Nanobody substitutions against a RelE/ParE family toxin

How can a binder cover a surface where oily side chains lie among acidic ones and exposed backbone? Burying hydrocarbon usually pays, but polar groups stripped of water need new hydrogen-bond partners. That is the problem posed by this target, a type II toxin-antitoxin system RelE/ParE family toxin from Micromonosporaceae.

The target sequence is: MSWGTVELEPEVQEWLEELATVQFARVAFYIDLLANEGPLLGEPYTKQLDGKLRELRFHLERDAVRITYWIASGERIILLTAFRKTRDRETGEVKRARKALARCVAEMHTVEEEDEG

The binder, a nanobody, starts as: EVQLLESGGGLVQPGGSLRLSCAASGFTFSFYNYYWVRQAPGKGPEWVSTIMSRVYFAYYADSVKGRFTISRDNSKNTLYLQMNSLRAEDTAVYYCAKADIKSVDGSADYRGQGTLVTVSS

Folding the sequences together gives this model.
């Protein structure tokens, strides 16, 4: 039984569309693993980066891949950014993921929280 | 036991349409991702399309985009490939496959026996 659903920000959708067939199958496997386990999926597959920001971690052949995400209300997992860990990594990619999270939360907050009063 | 059975292939004229089916049994159909692969005579296998189960996302090779539609019916445990505007280069044996979570490169994915599609005048 799956824990929740997965939604893709446009960057992640575009990144998936560029993958070769074998690579796509492997990424799809890890996305499904995350959807099945939800918050219970821990290391080595995931890592908390900062507050709500998390990353899914795996390899495509020899390349380390990171997909950042957060878990929204309603058992929704939102994939924010994707990259291969081959560039100057930690600061730039984490900062970019934080901006994506903040934008996503702001959009979700206006929709989800308007009924809480 | 896991089974995937393709059907719906045949001979069709260029510009025609076919719908392939892939009947699944022996596992919980809705838990997995599925894809179609085709192999033309004398060529290696070519990925055609993937449909994901946990994300509302269908993904296509450039060569078939806009002409083929992958879909699934969880109540019937069946995967489909609707093929429109068929061309001679679509001639191949078409296989459906279930992604195996134990396989890191897809080598252990289960595939059916295939169904032949021939597009010829």
């Amino acid at each position: 039984m799956s824990w929740g659903t997965v939604e893709l920000e446009p960057e992640v959708q575009e990144w998936l569309e560029e993958l070769a067939t074998v690579q796509f199958a492997r990424v799809a496997f890890y996305i499904d693993l995350l959807a099945n386990e939800g918050p219970l999926l821990g290391e080595p597959y995931t890592k908390q980066l900062d507050g709500k920001l998390r990353e899914l971690r795996f390899h495509l052949e020899r390349d380390a891949v990171r997909i950042t995400y957060w878990i929204a209300s309603g058992e929704r997992i939102i994939l924010l950014t994707a990259f291969r860990k081959t560039r100057d990594r930690e600061t730039g990619e984490v900062k970019r993921a934080r901006k994506a999270l903040a934008r996503c939360v702001a959009e979700m907050h206006t929709v989800e929280e308007e009924d809480e009063g | 036991e896991v089974q995937l059975l393709e059907s719906g292939g045949g001979l069709v004229q260029p510009g025609g349409s076919l719908r392939l089916s892939c009947a699944a049994s022996g596992f919980t159909f809705s838990f997995y991702n599925y894809y179609w692969v085709r192999q033309a005579p004398g060529k290696g296998p070519e990925w055609v399309s993937t449909i994901m189960s946990r994300v509302y996302f269908a993904y296509y090779a450039d060569s078939v985009k806009g002409r083929f539609t992958i879909s699934r019916d969880n109540s019937k445990n069946t995967l489909y490939l609707q093929m429109n505007s068929l061309r001679a280069e679509d001639t191949a044996v078409y296989y459906c496959a279930k992604a195996d979570i134990k396989s890191v490169d897809g080598s252990a994915d289960y595939r059916g026996q295939g169904t032949l599609v021939t597009v010829s005048s």

All structures and binding outcomes here are computed predictions, not laboratory measurements. Residues are numbered sequentially along each chain, not by an antibody scheme. Substitutions are always in the binder, whose three variable loops are CDR1, CDR2 and CDR3.

The starting design has no reliable placement on the target, so its contacts are unknown. What follows from changing Arg54 to Ser in CDR2 and Val104 to Pro in CDR3?

This candidate is far more likely to bind, by the model, and becomes the best design so far, carrying both substitutions forward. Ser54 makes a backbone-to-backbone hydrogen bond with Val6 in a target strand and also hydrogen-bonds to target Asp32, while Pro104 rests against target Phe29. A small serine may let the backbones approach, and proline may stiffen its loop, but their contributions cannot be separated.

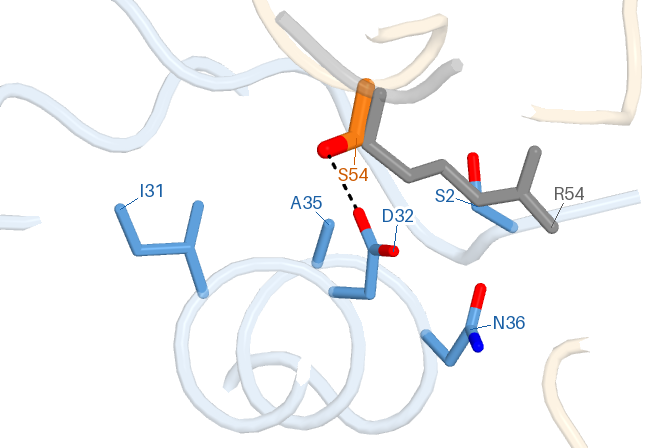
Arg54 to Ser near target Ile31, Asp32 and Ala35, with the old side chain gray, the new one orange and target residues blue. Here and below, any dashes link polar atoms that lie close in one sampled model; only those that persist from model to model count as bonds in the text.

In CDR2, Tyr59 lies against target Glu17, Leu19, Thr21 and Phe24 and hydrogen-bonds to the target backbone at Leu19, Ala20 and Thr21. How does Tyr59 to Ala fare alongside Ser54 to Gly, at the link to target Val6 and Asp32?

The pair is computed to be strongly unfavorable, and no dependable binding arrangement emerges. Losing an aromatic ring and both hydroxyls plausibly costs packing and hydrogen bonds together.

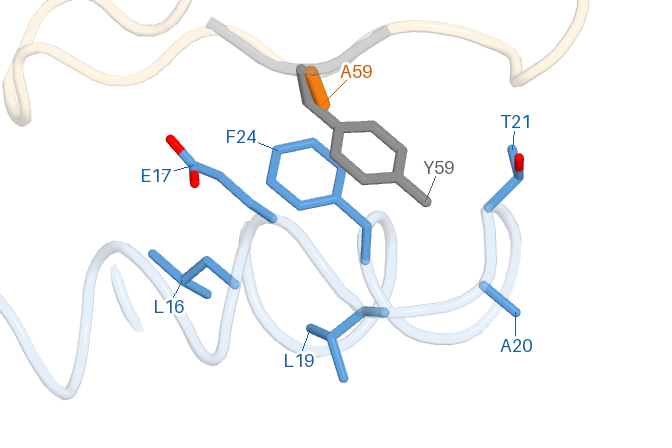
Tyr59 to Ala, overlaid on the earlier pose, with target Glu17, Leu19, Thr21 and Phe24.

Binder Asn33 in CDR1 and Ser54 hydrogen-bond to target Asp32, Ile101 in CDR3 leans on it, and Pro104 meets target Phe29. What about Asn33 to Asp, Ser54 to Gly, Ile101 to Leu and Pro104 to Leu?

By the model, binding is much less likely. The nanobody cannot be placed with confidence. Adding glycine and removing proline might loosen two loops, though no single cause is isolated.

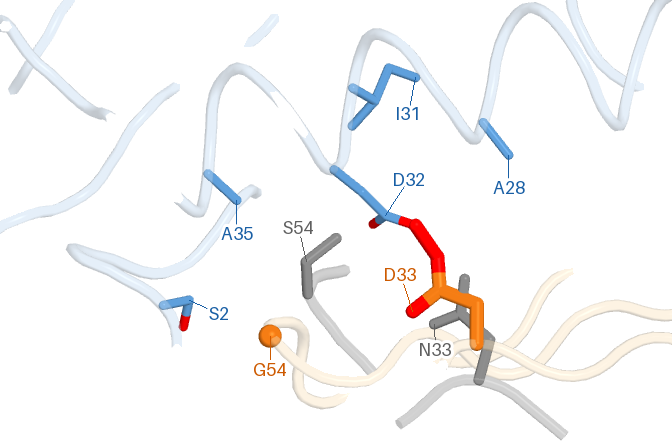
Ser54 to Gly and Asn33 to Asp near target Ala28, Ile31 and Asp32.

Suppose the substitutions are Phe31 to Asp, where the CDR1 ring touches target Met1, and Asn33 to Thr, at a hydrogen bond to target Asp32. Which way does the prediction move?

It is computed to be unfavorable. Asp31 still touches target Met1 and hydrogen-bonds to the target backbone at Met1 and Ser2, Thr33 keeps the bond to target Asp32, and Ile101 gains contact with target Leu33. These contacts do not explain the decline.

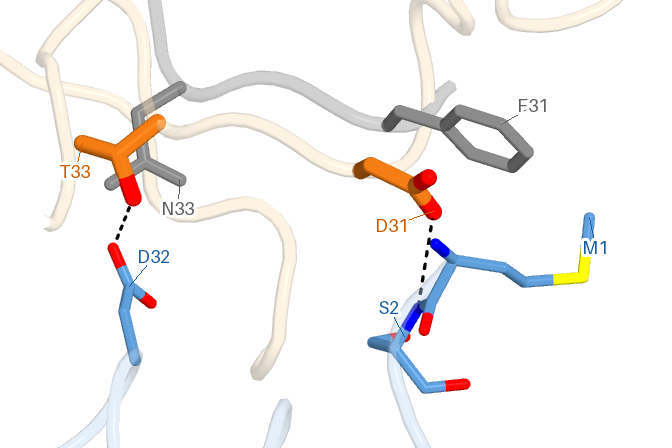
Phe31 to Asp and Asn33 to Thr beside target Met1, Ser2 and Asp32.

Binder Val55, in CDR2, sits against Val6 and Leu8 of the target strand, and Ile101 against target Asp32. What comes of Val55 to Met with Ile101 to Arg?

The model makes this candidate far less likely to bind and gives it no trustworthy position. Methionine may be too long for the space beside the strand, but arginine's share is unknown.

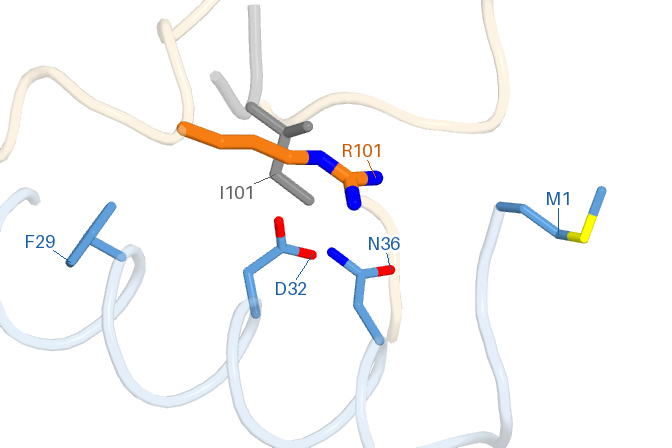
Ile101 to Arg among target Met1, Phe29, Asp32 and Asn36.

Binder Met52, also in CDR2, nestles against Phe24, Ala28 and Ile31 on a target helix. How does Met52 to Arg do with Ile101 to Val, next to target Asp32?

A strongly unfavorable effect is computed, with no settled complex. A likely reason is that arginine brings a charge onto a nonpolar patch, although the shorter valine could also matter.

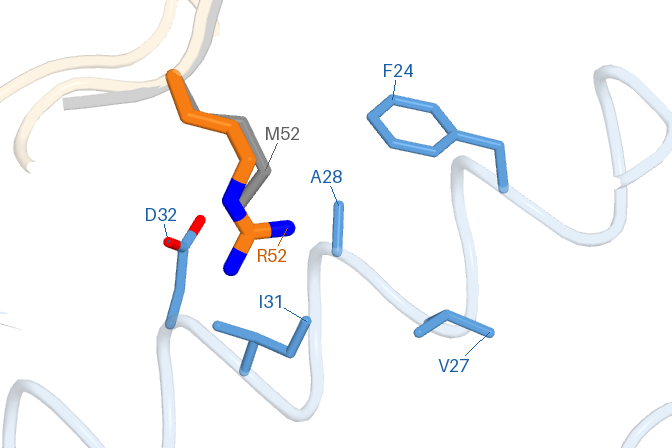
Met52 to Arg, overlaid on the earlier pose, with target Phe24, Ala28 and Ile31.

Take Phe31 to Tyr, Thr50 to Val, Tyr59 to Asp and Ile101 to Phe. The old residues touch, respectively, target Met1, Phe24, the region around Leu19, and Asp32. What is the result?

Binding becomes much less likely, by the model, and the contacts cannot be read reliably. Aspartate has neither the reach nor the ring of Tyr59 and could repel target Glu17, making it a reasonable suspect among the four.

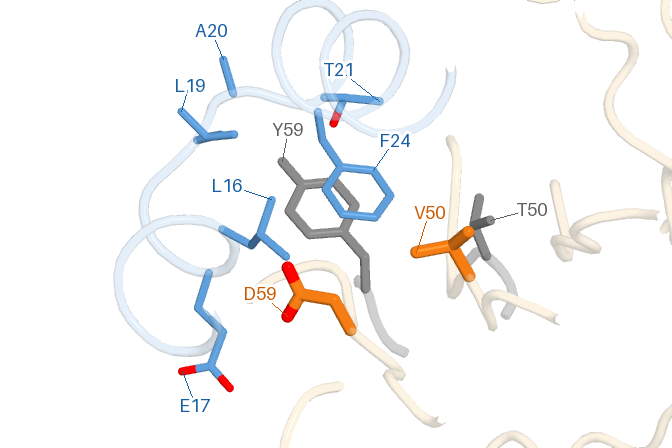
Tyr59 to Asp and Thr50 to Val near target Glu17, Leu19, Thr21 and Phe24.

Binder Asn33 and Ser54 share target Asp32 as a partner, and Ser54 also pairs with target Val6. What do Asn33 to Thr and Ser54 to Asn do?

They are computed to be highly unfavorable. The nanobody shifts: both new residues bond to target Asp32, Thr33 reaches target Ala28, and Asn54 reaches target Ser2, Ala35 and Asn36. However, the backbone bond to target Val6 disappears, as do Tyr59's bond to target Ala20 and Ile101's contact with target Asp32. The new hydrogen bonds apparently do not make up for the original alignment.

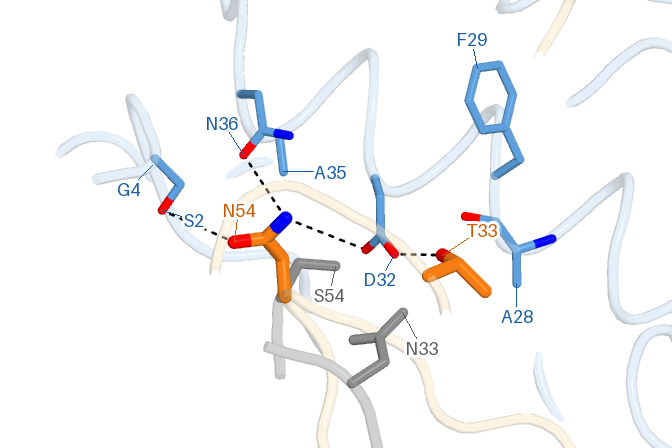
Ser54 to Asn and Asn33 to Thr with target Ser2, Ala28, Asp32 and Asn36.

Consider Asn33 to Tyr, Val55 to Met, Tyr56 to Met and Pro104 to Met. Tyr56 only grazes target Val6, while the others engage target Asp32, the strand and Phe29. How does this candidate compare?

It is far less likely to bind, by the model, which finds no convincing placement. Larger side chains at binder positions 33, 55 and 104 may crowd the interface.

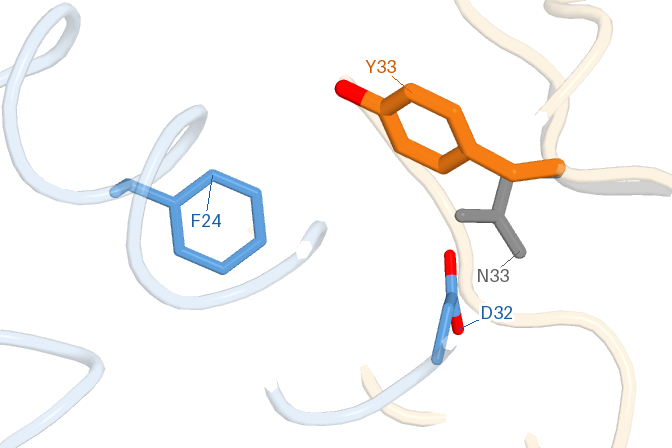
Asn33 to Tyr, overlaid on the earlier pose, with target Phe24 and Asp32.

Binder Phe57, in CDR2, contacts target Leu8, Gln13, Leu16, Glu17 and Phe24, while Tyr59 bonds to the target backbone nearby. What happens with Phe57 to Met and Tyr59 to Phe?

The computed effect is sharply unfavorable. Met57 retains only target Gln13, and Phe59 moves into the patch that Phe57 has vacated. Binder Lys65 gains a salt bridge with target Glu17, but Met52 loses target Phe24. This suggests that the patch attracts a ring, and that one ring cannot do the work of both.

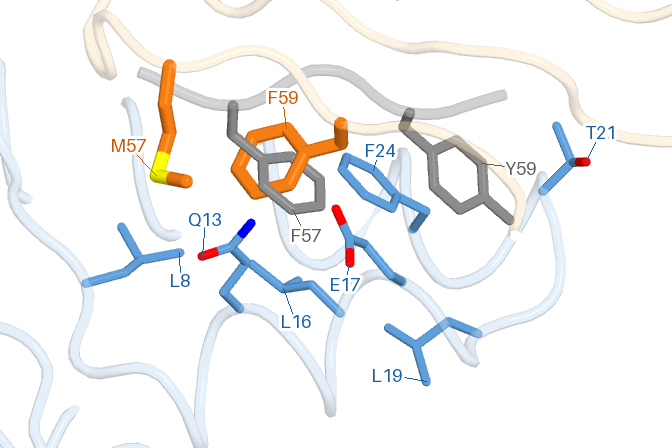
Tyr59 to Phe and Phe57 to Met near target Leu8, Gln13, Leu16 and Phe24.

What if Tyr59 to Phe comes instead with Phe31 to Tyr, Ile101 to Met and Pro104 to Gln, altering contacts with the target backbone around Ala20 and with target Met1, Asp32 and Phe29?

By the model, this candidate is much less likely to bind, and its position is uncertain. The missing Tyr59 hydroxyl is a feature shared with the previous candidate and a plausible cause, though neither tests it alone.

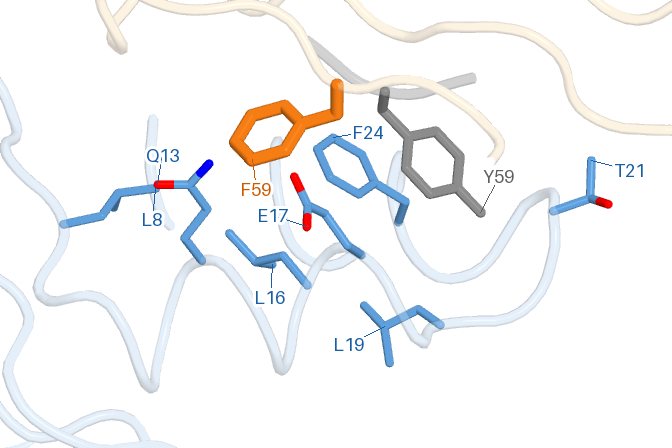
Tyr59 to Phe with target Glu17, Leu19, Thr21 and Phe24.

Binder Phe31 touches target Met1, Met52 covers the target helix, and Asn33 and Ser54 bond to target Asp32. Where do Phe31 to Tyr, Asn33 to Tyr, Met52 to Ile and Ser54 to Leu lead?

The set is computed to be very unfavorable, leaving no credible complex. Replacing small polar partners of target Asp32 with bulky groups may obstruct the approach, and branched isoleucine may fit differently from methionine.

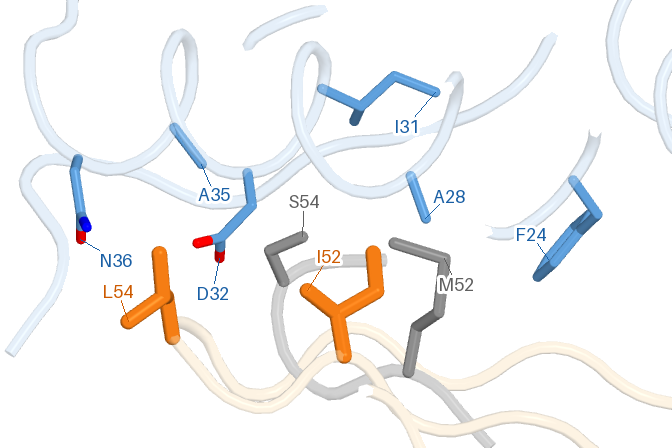
Met52 to Ile and Ser54 to Leu near target Phe24, Ala28, Ile31 and Asp32.

Together, binder Met52, Val55, Phe57 and Tyr59 span the target strand and the surface around target Phe24. How do Met52 to Arg, Val55 to Ile, Phe57 to Arg and Tyr59 to Pro fare?

Binding is far less likely, by the model, with no clear docking position. Two charges replace nonpolar side chains and proline may distort the backbone, so several causes probably overlap.

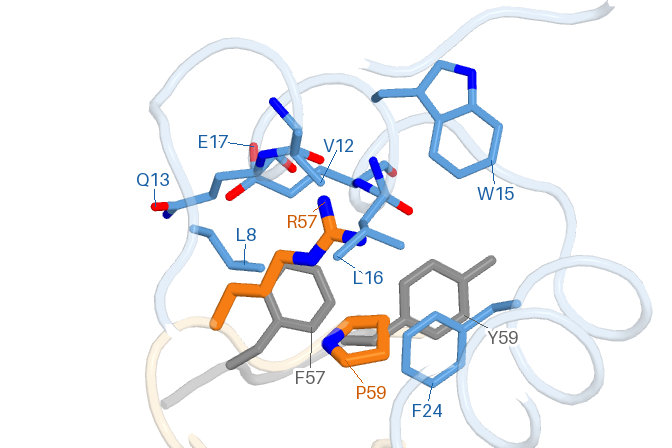
Phe57 to Arg and Tyr59 to Pro, overlaid on the earlier pose, with target Leu8, Leu16, Glu17 and Phe24.

Binder Ala58 has no lasting target contact, Phe31 meets target Met1, and Asn33 and Ile101 meet target Asp32. What is the effect of Phe31 to Asp, Asn33 to Thr, Ala58 to Thr and Ile101 to Leu?

This combination is computed to be unfavorable. Asp31 bonds to target Met1 and Asn36, Thr33 keeps target Asp32, Thr58 stays unengaged, and Leu101 lies on target Phe29. Meanwhile Tyr59 loses its packing against target Leu19 and its bond to target Ala20, which may outweigh the gains.

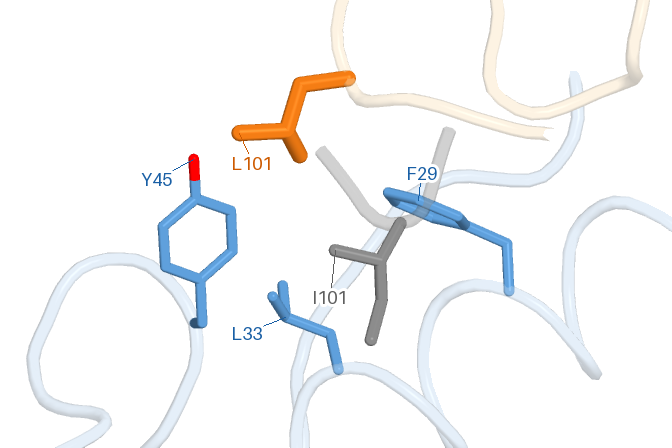
Ile101 to Leu, with the old binder overlaid on the new pose, near target Phe29, Leu33 and Tyr45.

The binder's own Phe29, Ala58 and Ala108 make no consistent target contact, whereas Pro104 touches target Phe29. What about Phe29 to Val, Ala58 to Tyr, Pro104 to Glu and Ala108 to Leu?

The candidate is much less likely to bind, by the model. Glu104 keeps contact with target Phe29 and adds a hydrogen bond from its backbone to target Arg26, but Tyr59 loses the same contacts at target Leu19 and Ala20. That hardly explains so large a drop, and altered loop shapes may contribute.

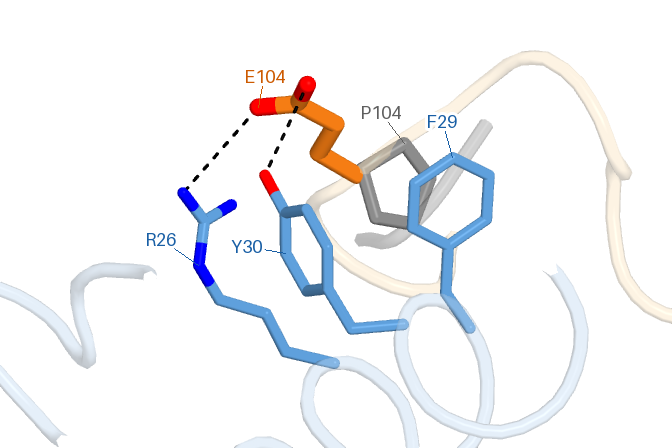
Pro104 to Glu, with the old binder overlaid on the new pose, near target Arg26, Phe29 and Tyr30.

Binder Asn33, Ser54 and Ile101 surround target Asp32, and Phe57 covers the patch by target Leu16. How does the model treat Asn33 to Leu, Ser54 to Gln, Phe57 to Thr and Ile101 to Tyr?

It computes them to be strongly unfavorable and offers no reliable arrangement. Threonine probably covers too little of the patch, and the hydrogen bonds around target Asp32 may suffer too.

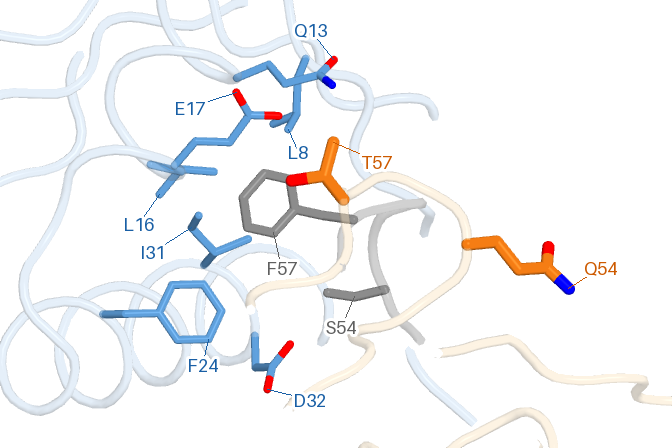
Ser54 to Gln and Phe57 to Thr, overlaid on the earlier pose, with target Leu8, Leu16, Phe24 and Asp32.

Binder Phe31 rests on target Met1, Tyr56 brushes target Val6, and Asn33 and Ile101 contact target Asp32. What follows from Phe31 to Asp, Asn33 to Asp, Tyr56 to Asp and Ile101 to Lys?

The change is computed to be favorable, and all four substitutions pass into the new best design so far. Asp31 only skims target Met1, Asp56 target Val6, and Lys101 target Met1 and Phe29. Asp33 sits close to the like charge of target Asp32, normally a penalty, so the contacts do not explain the gain. Charged groups may suit the wet rim of the interface better than oily ones, but no substitution earns individual credit.

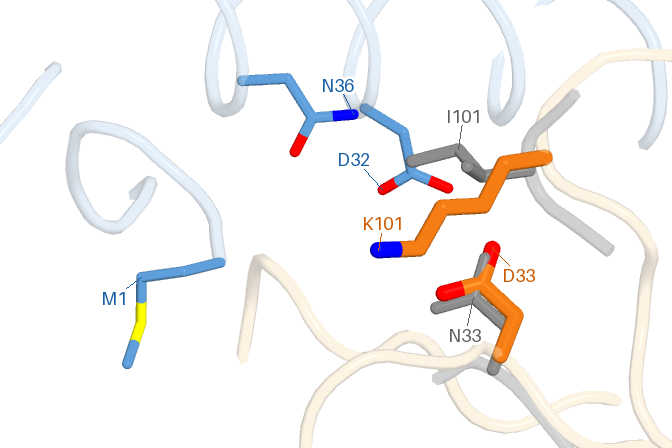
Ile101 to Lys and Asn33 to Asp near target Met1, Asp32 and Asn36.

In this design, Ser53 lightly touches target Asp32, Val55 lies on the target strand, and Phe57 and Tyr59 both meet target Phe24. What comes of Ser53 to Arg, Val55 to Tyr, Phe57 to Ile and Tyr59 to His?

By the model, the candidate is far less likely to bind, and it has no dependable placement. Enlarging two small residues while shrinking two aromatic ones probably spoils the fit of CDR2.

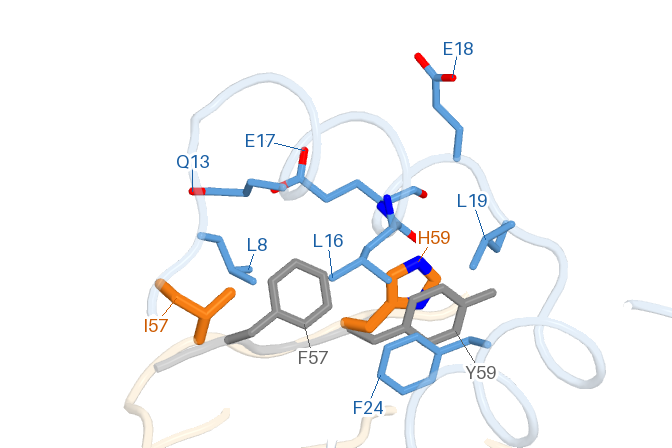
Tyr59 to His and Phe57 to Ile, overlaid on the earlier pose, with target Leu8, Leu16, Leu19 and Phe24.

The best design overall combines Arg54 to Ser and Val104 to Pro with Phe31 to Asp, Asn33 to Asp, Tyr56 to Asp and Ile101 to Lys. It is far more likely to bind than the start, by the model, although its interface is predicted with only moderate confidence.

Its sequence is: EVQLLESGGGLVQPGGSLRLSCAASGFTFSDYDYYWVRQAPGKGPEWVSTIMSSVDFAYYADSVKGRFTISRDNSKNTLYLQMNSLRAEDTAVYYCAKADKKSPDGSADYRGQGTLVTVSS

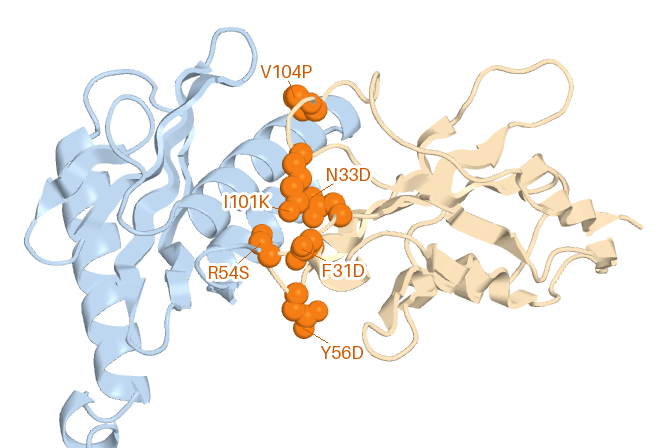
The whole final complex, with the target pale blue, the binder pale orange and side chains that differ from the start as orange spheres.

What, then, does this target want? The predictions favor an interface carried by CDR2. They favor nonpolar Met52 against target Phe24, Ala28 and Ile31, small polar Ser54 linking target Val6 and Asp32, and compact Val55 on the target strand. They also favor two aromatic residues with different jobs: Phe57 covers the patch around target Leu8, Leu16 and Phe24, while Tyr59 hydrogen-bonds to the target backbone from Leu19 to Thr21. In support, Thr50 meets target Phe24, framework Trp47 meets target Thr21, and Pro104 meets target Phe29.

Charge is favored as a particular set, with aspartates at binder positions 31, 33 and 56 and lysine at 101. The predictions disfavor candidates that put charge at 52, 57 or 59, enlarge 54 or 55, or remove the hydroxyl at 54 or 59. Because the substitutions always come in groups, these preferences are inferences, and they point toward preserving the fit of CDR2 ahead of adding contacts elsewhere.